# A minibinder for a Bradyrhizobium mobilization protein

The target is a mobilization protein from Bradyrhizobium, or possibly one domain of it.

Target sequence: MIKSELIRLRADPRQVAAWHRRARKNGMTLSEYIRLAAGAAAADILFGTALKDELLKVRSALNLATHVRTADMKNLRIEDALDIINDLLESM

Starting binder: DEIAAIIERVKREAESVRTPDDFVNFLLSVVSEVERRIDDGEDPRDVVVALVVAAVEGRRRLRESSR

Co-folded model of the target and the binder:
Amino acid sequence: MIKSELIRLRADPRQVAAWHRRARKNGMTLSEYIRLAAGAAAADILFGTALKDELLKVRSALNLATHVRTADMKNLRIEDALDIINDLLESM
Amino acid sequence: DEIAAIIERVKREAESVRTPDDFVNFLLSVVSEVERRIDDGEDPRDVVVALVVAAVEGRRRLRESSR
Repeated sequence: MIKSELIRLRADPRQVAAWHRRARKNGMTLSEYIRLAAGAAAADILFGTALKDELLKVRSALNLATHVRTADMKNLRIEDALDIINDLLESM
Repeated sequence: DEIAAIIERVKREAESVRTPDDFVNFLLSVVSEVERRIDDGEDPRDVVVALVVAAVEGRRRLRESSR
């Protein structure tokens, strides 16, 4: 396994000790642990951002539903919102 | 746990849905709560379940009221 790039970090000694303990508990090197944790954190941030964007779309569809006058149009906007919610479920 | 408590509360609140307007307002309130909890740092994957439950239970209740 060959890595071509070196990253240097300054960190609180107590934090580094905690990272060492976690890496050892999971049978991995400190470098492997840090790379895994960074990847996981990025995925969580991206999901949270994507979810908030989808919630805005749900809110928009529901707000339109409050402004339409016919039951058919109101149900259409509700179905738009439910479709977005269902897509969120499928992305999980 | 907290997720189970939220789900139970949402299921209870869904029982008040009678009309499409009720359903819209119910869903808007759940969206607002989910947004607030995400902003407060709760795990988005856990909190979004409340919205899914609200959609499922609210739709069921709305269909029952139309019979």

Every structure and effect described here is computed rather than measured, and rests on how a structure prediction model rates the interface.

## Hydrophobic contacts at target Ile78, Leu89 and Leu62

The first variant mutates binder phenylalanine 23 to tyrosine and valine 52 to alanine, and scores level with the starting design. Tyr23 keeps the ring's contacts with target Ile78 and Leu82, and Ala52 still reaches target Leu89, although binder Ala55 loses target Ile85. The added hydroxyl and the shorter side chain appear to be tolerated, but neither is kept.

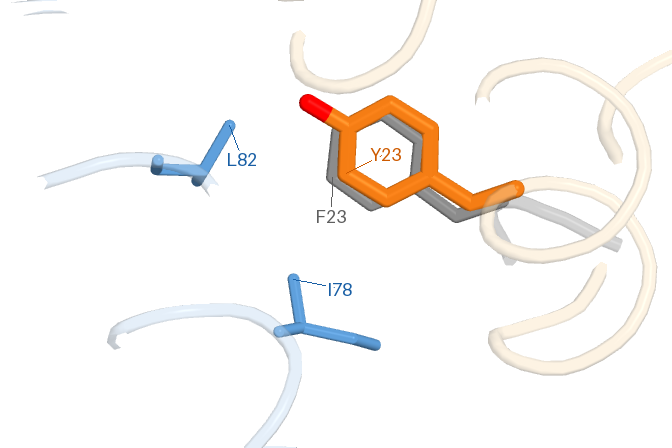
Phenylalanine 23 to tyrosine beside target Ile78 and Leu82, with the old side chain gray, the new one orange and target residues blue. The close-ups each come from a single predicted structure, whose polar contacts are dashed; the text counts only contacts that most of the models share.

When binder leucines 27 and 28 both become alanine, predicted affinity is far lower. Ala27 still meets target Leu62, but Ala28 only grazes target Arg59 and Leu62, against which Leu28 rests. A methyl group probably covers too little of this surface, though the loss cannot be divided between the two mutations. The starting design remains the current lead.

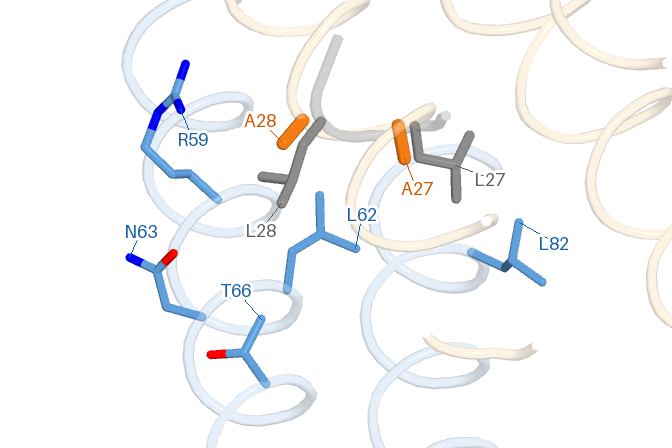
Leucines 27 and 28 to alanine, with target Arg59, Leu62, Asn63, Thr66 and Leu82.

## Around target Arg59, Lys52 and Lys74

Binder serine 32 to aspartate, together with isoleucine 38 to leucine, scores above the starting design. The hydrogen bond from Ser32 to target Arg59 becomes a salt bridge, giving that arginine another acidic partner beside binder Glu35. Leu38 lies against target Leu51 and Lys52, as the isoleucine does. The charge pair is a plausible source of the gain, but it is not tested alone. Both mutations enter the current lead.

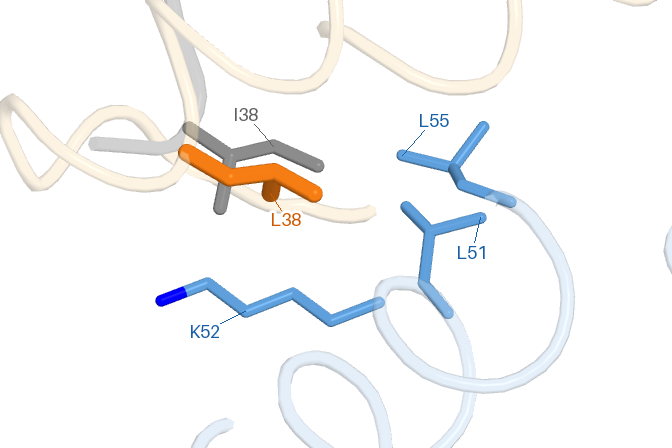
Isoleucine 38 to leucine, with target Leu51, Lys52 and Leu55.

Mutating binder proline 20 to leucine is predicted to be beneficial. The proline touches only target Lys74, whereas the leucine also reaches target Ala71 and Asn75. Some contacts shift elsewhere, but the likely advantage is that a longer nonpolar side chain covers more of this target helix. Leu20 is carried forward.

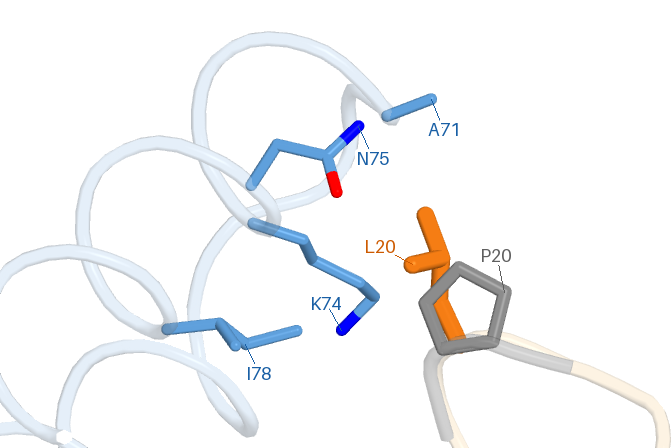
Proline 20 to leucine, with target Ala71, Lys74, Asn75 and Ile78.

## The target surface from Phe47 to Thr66

Changing binder valine 34 to phenylalanine leaves predicted affinity about the same. The valine sits against target Leu55, which the larger ring hardly contacts, and binder Leu51 loses target Ile85. Extra bulk brings no extra packing here, and Val34 stays.

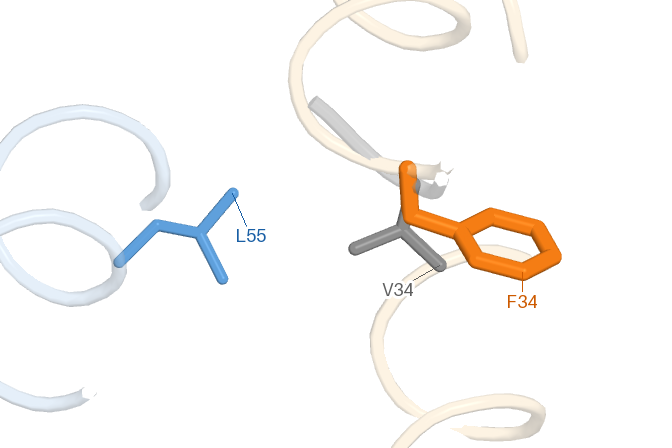
Valine 34 to phenylalanine, with target Leu55.

A variant taking binder leucine 28 to phenylalanine and leucine 38 to tryptophan scores below the current lead. Phe28 keeps target Leu62 but trades Arg59 for Asn63. Trp38 adds target Gly48 to its neighbours, while binder Pro44 loses that glycine and binder Val47 loses target Leu51. The rings may displace existing contacts in making their own, and either could be responsible. Both leucines are retained.

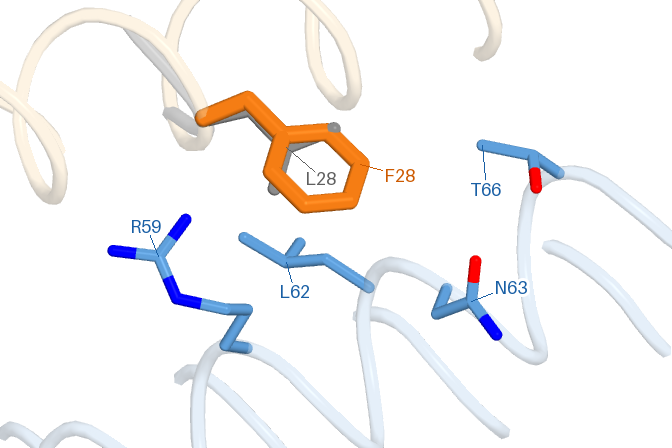
Leucine 28 to phenylalanine near target Arg59, Leu62, Asn63 and Thr66, with the old binder laid onto the new pose.

Binder valine 31 to isoleucine is predicted to be neutral. The longer side chain keeps target Arg59 and also reaches target Val58, but binder Val48 and Leu51 lose target Leu89 and Leu55, respectively. Gains and losses may cancel, and the mutation is not adopted.

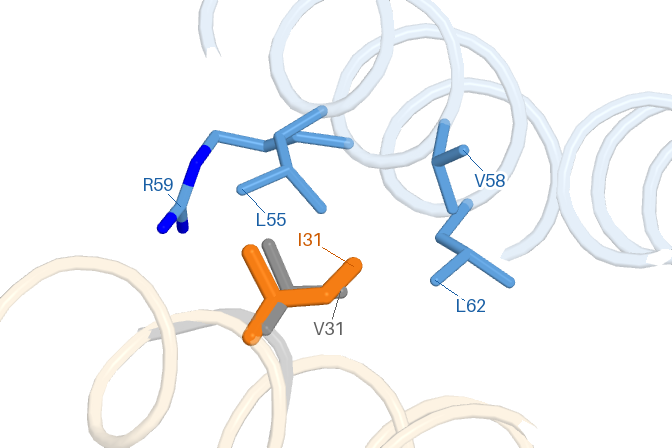
Valine 31 to isoleucine, with target Leu55, Val58, Arg59 and Leu62.

With binder valine 24 changed to tyrosine and valine 52 to methionine, predicted affinity is much lower. Val24 lies among target Leu62, Ala65 and Ile78; the tyrosine gives up Leu62 and extends to Thr66, while binder Leu20 loses target Lys74. Met52 keeps the contact with target Leu89. The ring may be too large for the space at position 24, although a cost from the methionine cannot be excluded. The current lead is unchanged.

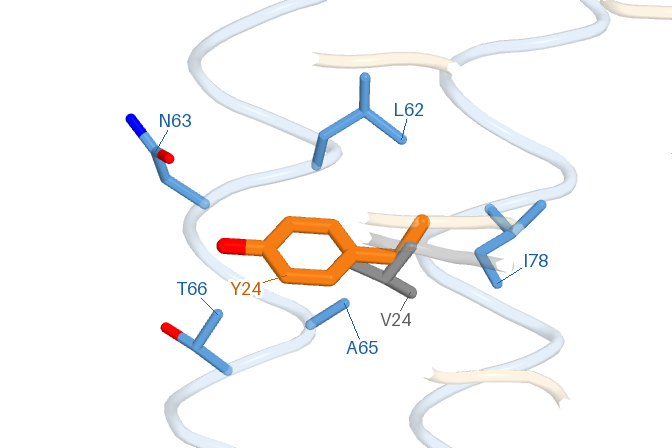
Valine 24 to tyrosine, with target Leu62, Asn63, Ala65, Thr66 and Ile78.

Pairing binder leucine 28 to lysine with valine 31 to glutamate is predicted to be deleterious. Lys28 keeps target Leu62 and forms a hydrogen bond to target Asn63, but leaves target Arg59. Glu31 touches that arginine, as the valine does, without forming a salt bridge. Charged groups are costly to withdraw from water, and these probably get too little in return. Neither is kept.

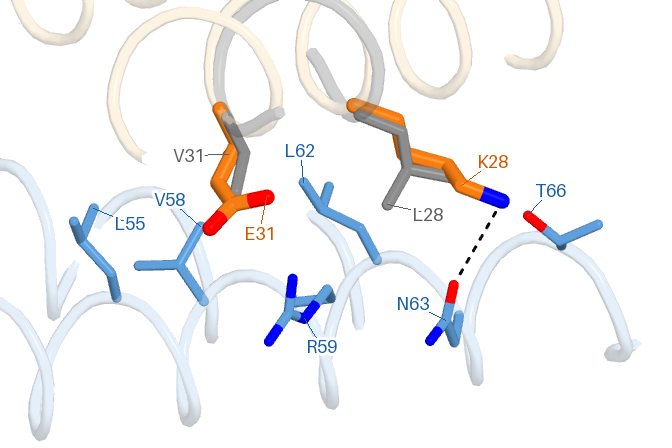
Leucine 28 to lysine and valine 31 to glutamate, with target residues including Arg59, Leu62 and Asn63.

Predicted affinity is higher when binder valine 24 becomes alanine and glutamate 42 becomes leucine. Ala24 retains only target Ile78, but nearby binder residues gain contacts: Leu20 with target Ile78, Asp21 with target Lys74, and Leu28 with target Asn63. Some packing against target Leu51 and Leu55 is lost. Position 42 lies in a loop and has no persistent target contact in either form. A smaller residue at 24 may let its neighbours settle closer, though an indirect effect of Leu42 remains possible. Both mutations join the current lead.

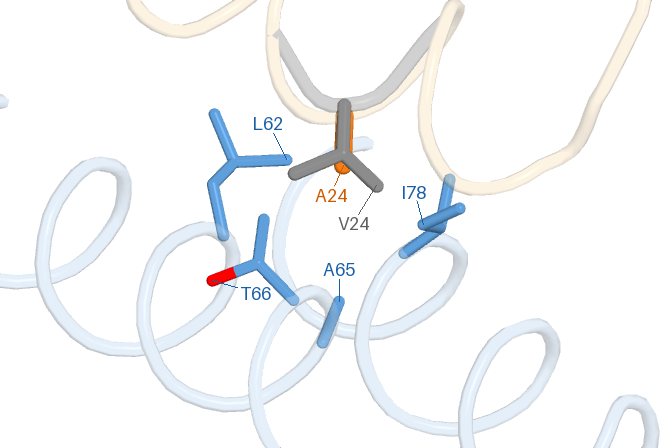
Valine 24 to alanine, with target Leu62, Ala65, Thr66 and Ile78.

## Target Ile78 and outlying sites

The combination of binder phenylalanine 23 to asparagine and proline 44 to leucine scores far below the current lead. Asn23 still touches target Ile78, but offers it a polar amide in place of a nonpolar ring. At the start of the binder's third helix, Leu44 keeps target Phe47 and loses target Gly48. Binder Arg45 also loses its salt bridge to target Asp44, although binder Asp43 gains one to target Arg22. Poorer hydrophobic cover, a disturbed helix start or both could explain the drop, and the variant is set aside.

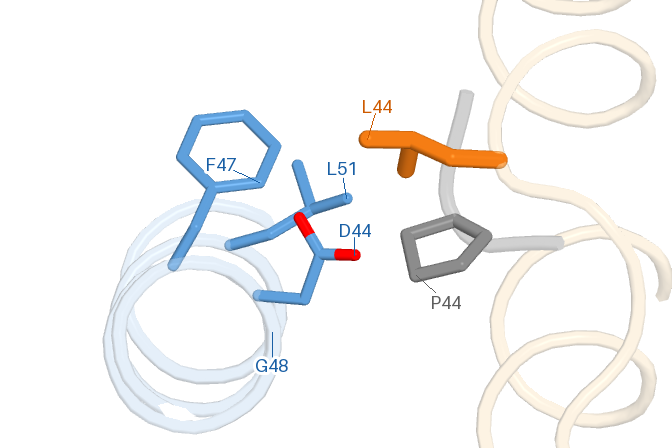
Proline 44 to leucine, with target Asp44, Phe47, Gly48 and Leu51.

Binder phenylalanine 23 to tyrosine with alanine 55 to glycine is predicted to be neutral. Either ring rests on target Ile78, and position 55 only brushes target Leu82 with or without its methyl group, so there seems little to lose. The current lead stands.

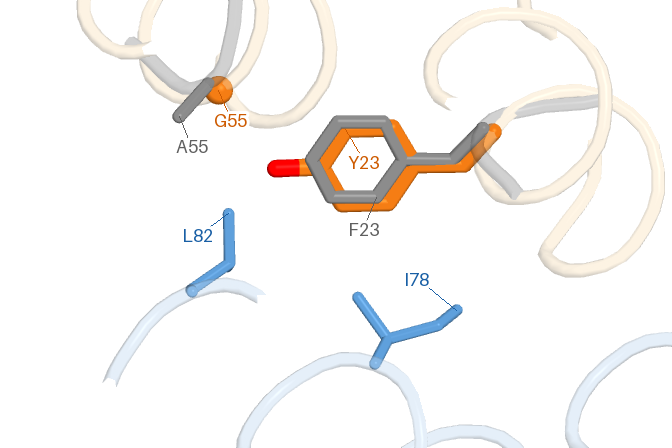
Phenylalanine 23 to tyrosine and alanine 55 to glycine, with target Ile78 and Leu82.

Applied to the current lead, binder phenylalanine 23 to tyrosine and valine 52 to alanine again leave predicted affinity essentially unchanged. Their contacts with target Ile78 and Leu89 persist, and binder Val48 regains target Leu51. The valine's branches at position 52 appear dispensable, but the pair is not carried forward.

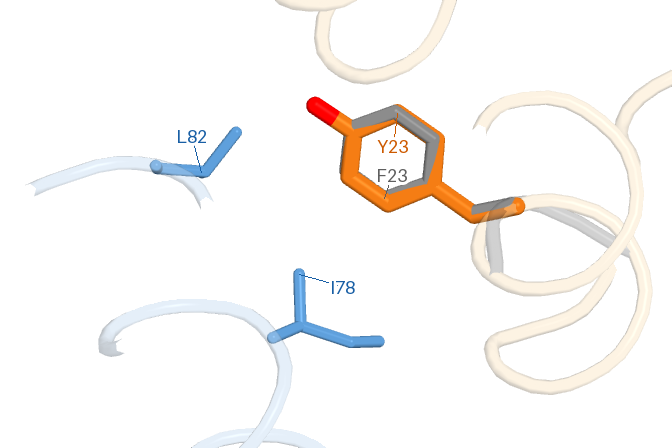
Phenylalanine 23 to tyrosine, with target Ile78 and Leu82.

A variant with binder glutamate 8 changed to alanine and phenylalanine 23 to tyrosine scores on a par with the current lead. Position 8, in the first helix, has no lasting target contact before or after, and Tyr23 keeps target Ile78. Binder Arg45 loses target Phe47 at no evident cost. Neither mutation is retained.

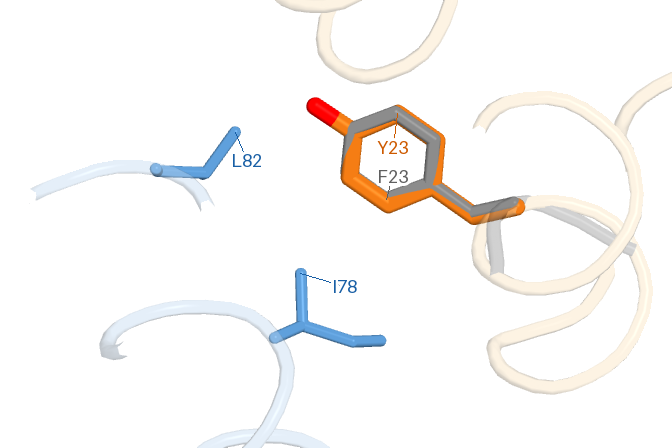
Phenylalanine 23 to tyrosine, next to target Ile78 and Leu82.

Mutating binder phenylalanine 23 to methionine and aspartate 39 to glutamate makes no clear difference to predicted affinity. Methionine preserves the contact with target Ile78, suggesting that a flexible nonpolar chain can stand in for the ring. Glu39 loses the aspartate's salt bridge to target Lys52, so that bridge may contribute little, unless the methionine offsets its loss. Phe23 and Asp39 stay.

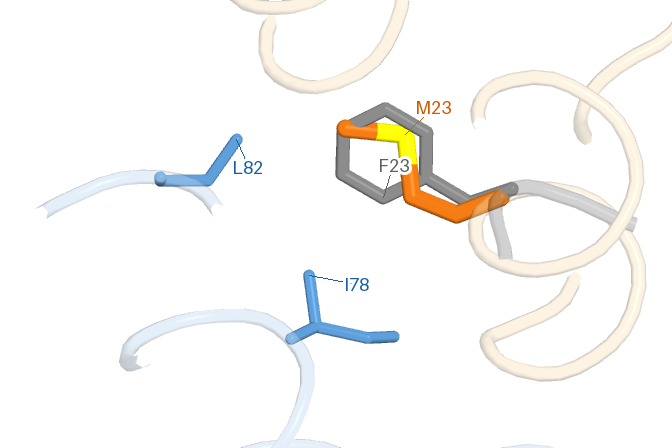
Phenylalanine 23 to methionine, with target Ile78 and Leu82.

On its own, binder glutamate 8 to alanine is predicted to be neutral. Neither side chain engages the target consistently, which fits a position outside the interface. Glu8 is kept.

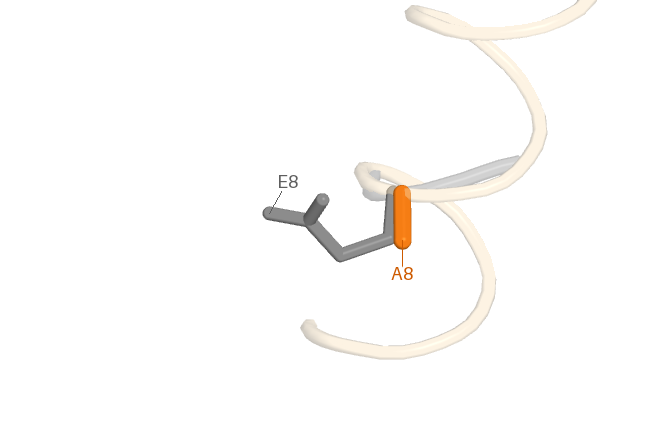
Glutamate 8 to alanine, with no target residue close enough to be drawn.

## Around target Leu62 and Leu82

Predicted affinity is lower for binder leucine 28 to asparagine combined with leucine 51 to tyrosine. Asn28 keeps target Leu62 and forms a hydrogen bond to target Asn63, but loses target Arg59. Tyr51 retains target Ile85, adds target Val58 and Leu82, and makes a hydrogen bond to the backbone of target Ala81, while packing shifts elsewhere. The new bonds may not repay the burial of polar groups or the loss of the leucine at 28, but the two mutations are not separated. Both are dropped.

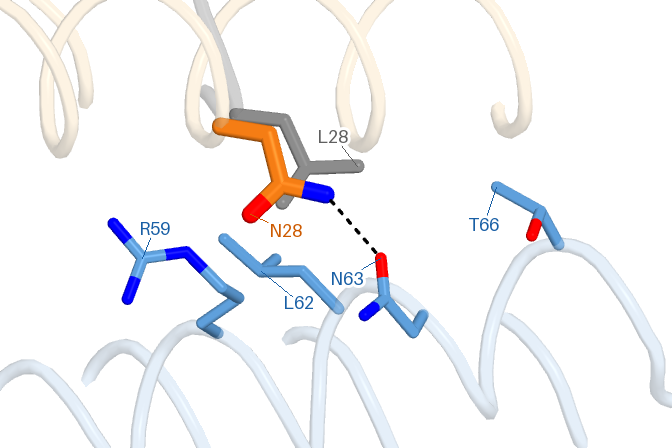
Leucine 28 to asparagine, with target Arg59, Leu62, Asn63 and Thr66.

Binder phenylalanine 23 to tyrosine alone scores about the same as the current lead. The ring still meets target Ile78, and binder Arg45 loses target Phe47. The hydroxyl seems neither to help nor to hinder, and Phe23 remains.

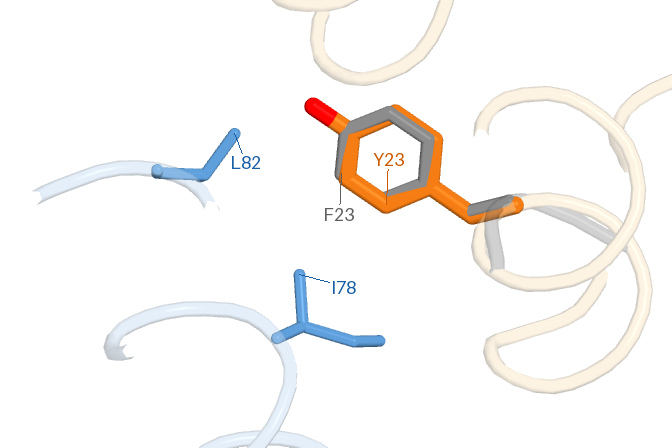
Phenylalanine 23 to tyrosine, alongside target Ile78 and Leu82.

## The interface as a whole

The best design combines proline 20 to leucine, valine 24 to alanine, serine 32 to aspartate, isoleucine 38 to leucine and glutamate 42 to leucine. It scores far above the starting design, and its interface is predicted with confidence.

Final binder: DEIAAIIERVKREAESVRTLDDFANFLLSVVDEVERRLDDGLDPRDVVVALVVAAVEGRRRLRESSR

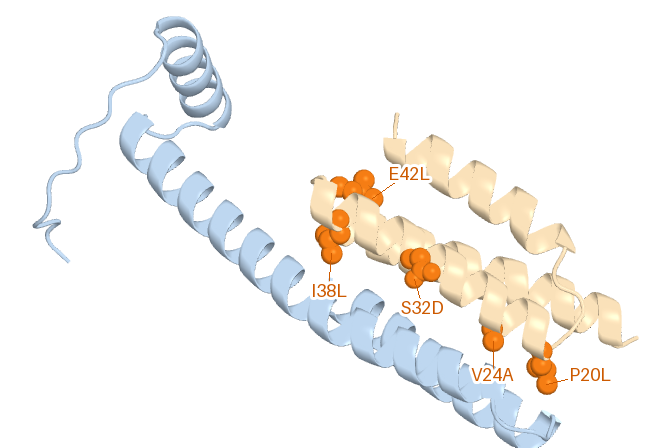
The final complex, with the target pale blue, the binder pale orange and the side chains that differ from the start as orange spheres.

The predictions favor a largely hydrophobic face on the binder's second and third helices. On the second, Leu20 covers the target from Ala71 to Ile78 and is the only mutation shown to help by itself. Position 23 suits a sizeable, mostly nonpolar side chain against target Ile78, whether phenylalanine, tyrosine or methionine, and position 24 appears best kept small. Leucines suit positions 27 and 28 over target Leu62, and position 38 beside target Leu51 and Lys52. On the third helix, binder Pro44, Val48, Leu51 and Val52 cover target Phe47 and the stretch from Ile85 to Met92.

Complementary charges accompany this face. Binder Asp32 and Glu35 pair with target Arg59, binder Asp21 with target Lys74, and binder Arg45 and Arg59 with target Asp44 and Glu79, respectively.

The predictions argue against replacing binder Leu28, since every variant that does so scores lower. They also disfavor variants with alanine at 27, large rings at 24, 38 or 51, asparagine at 23, glutamate at 31 or leucine at 44. Each of these cautions comes from paired mutations, so the individual costs remain uncertain. Taken together, they favor nonpolar side chains sized to the available space over added bulk or extra hydrogen bonds.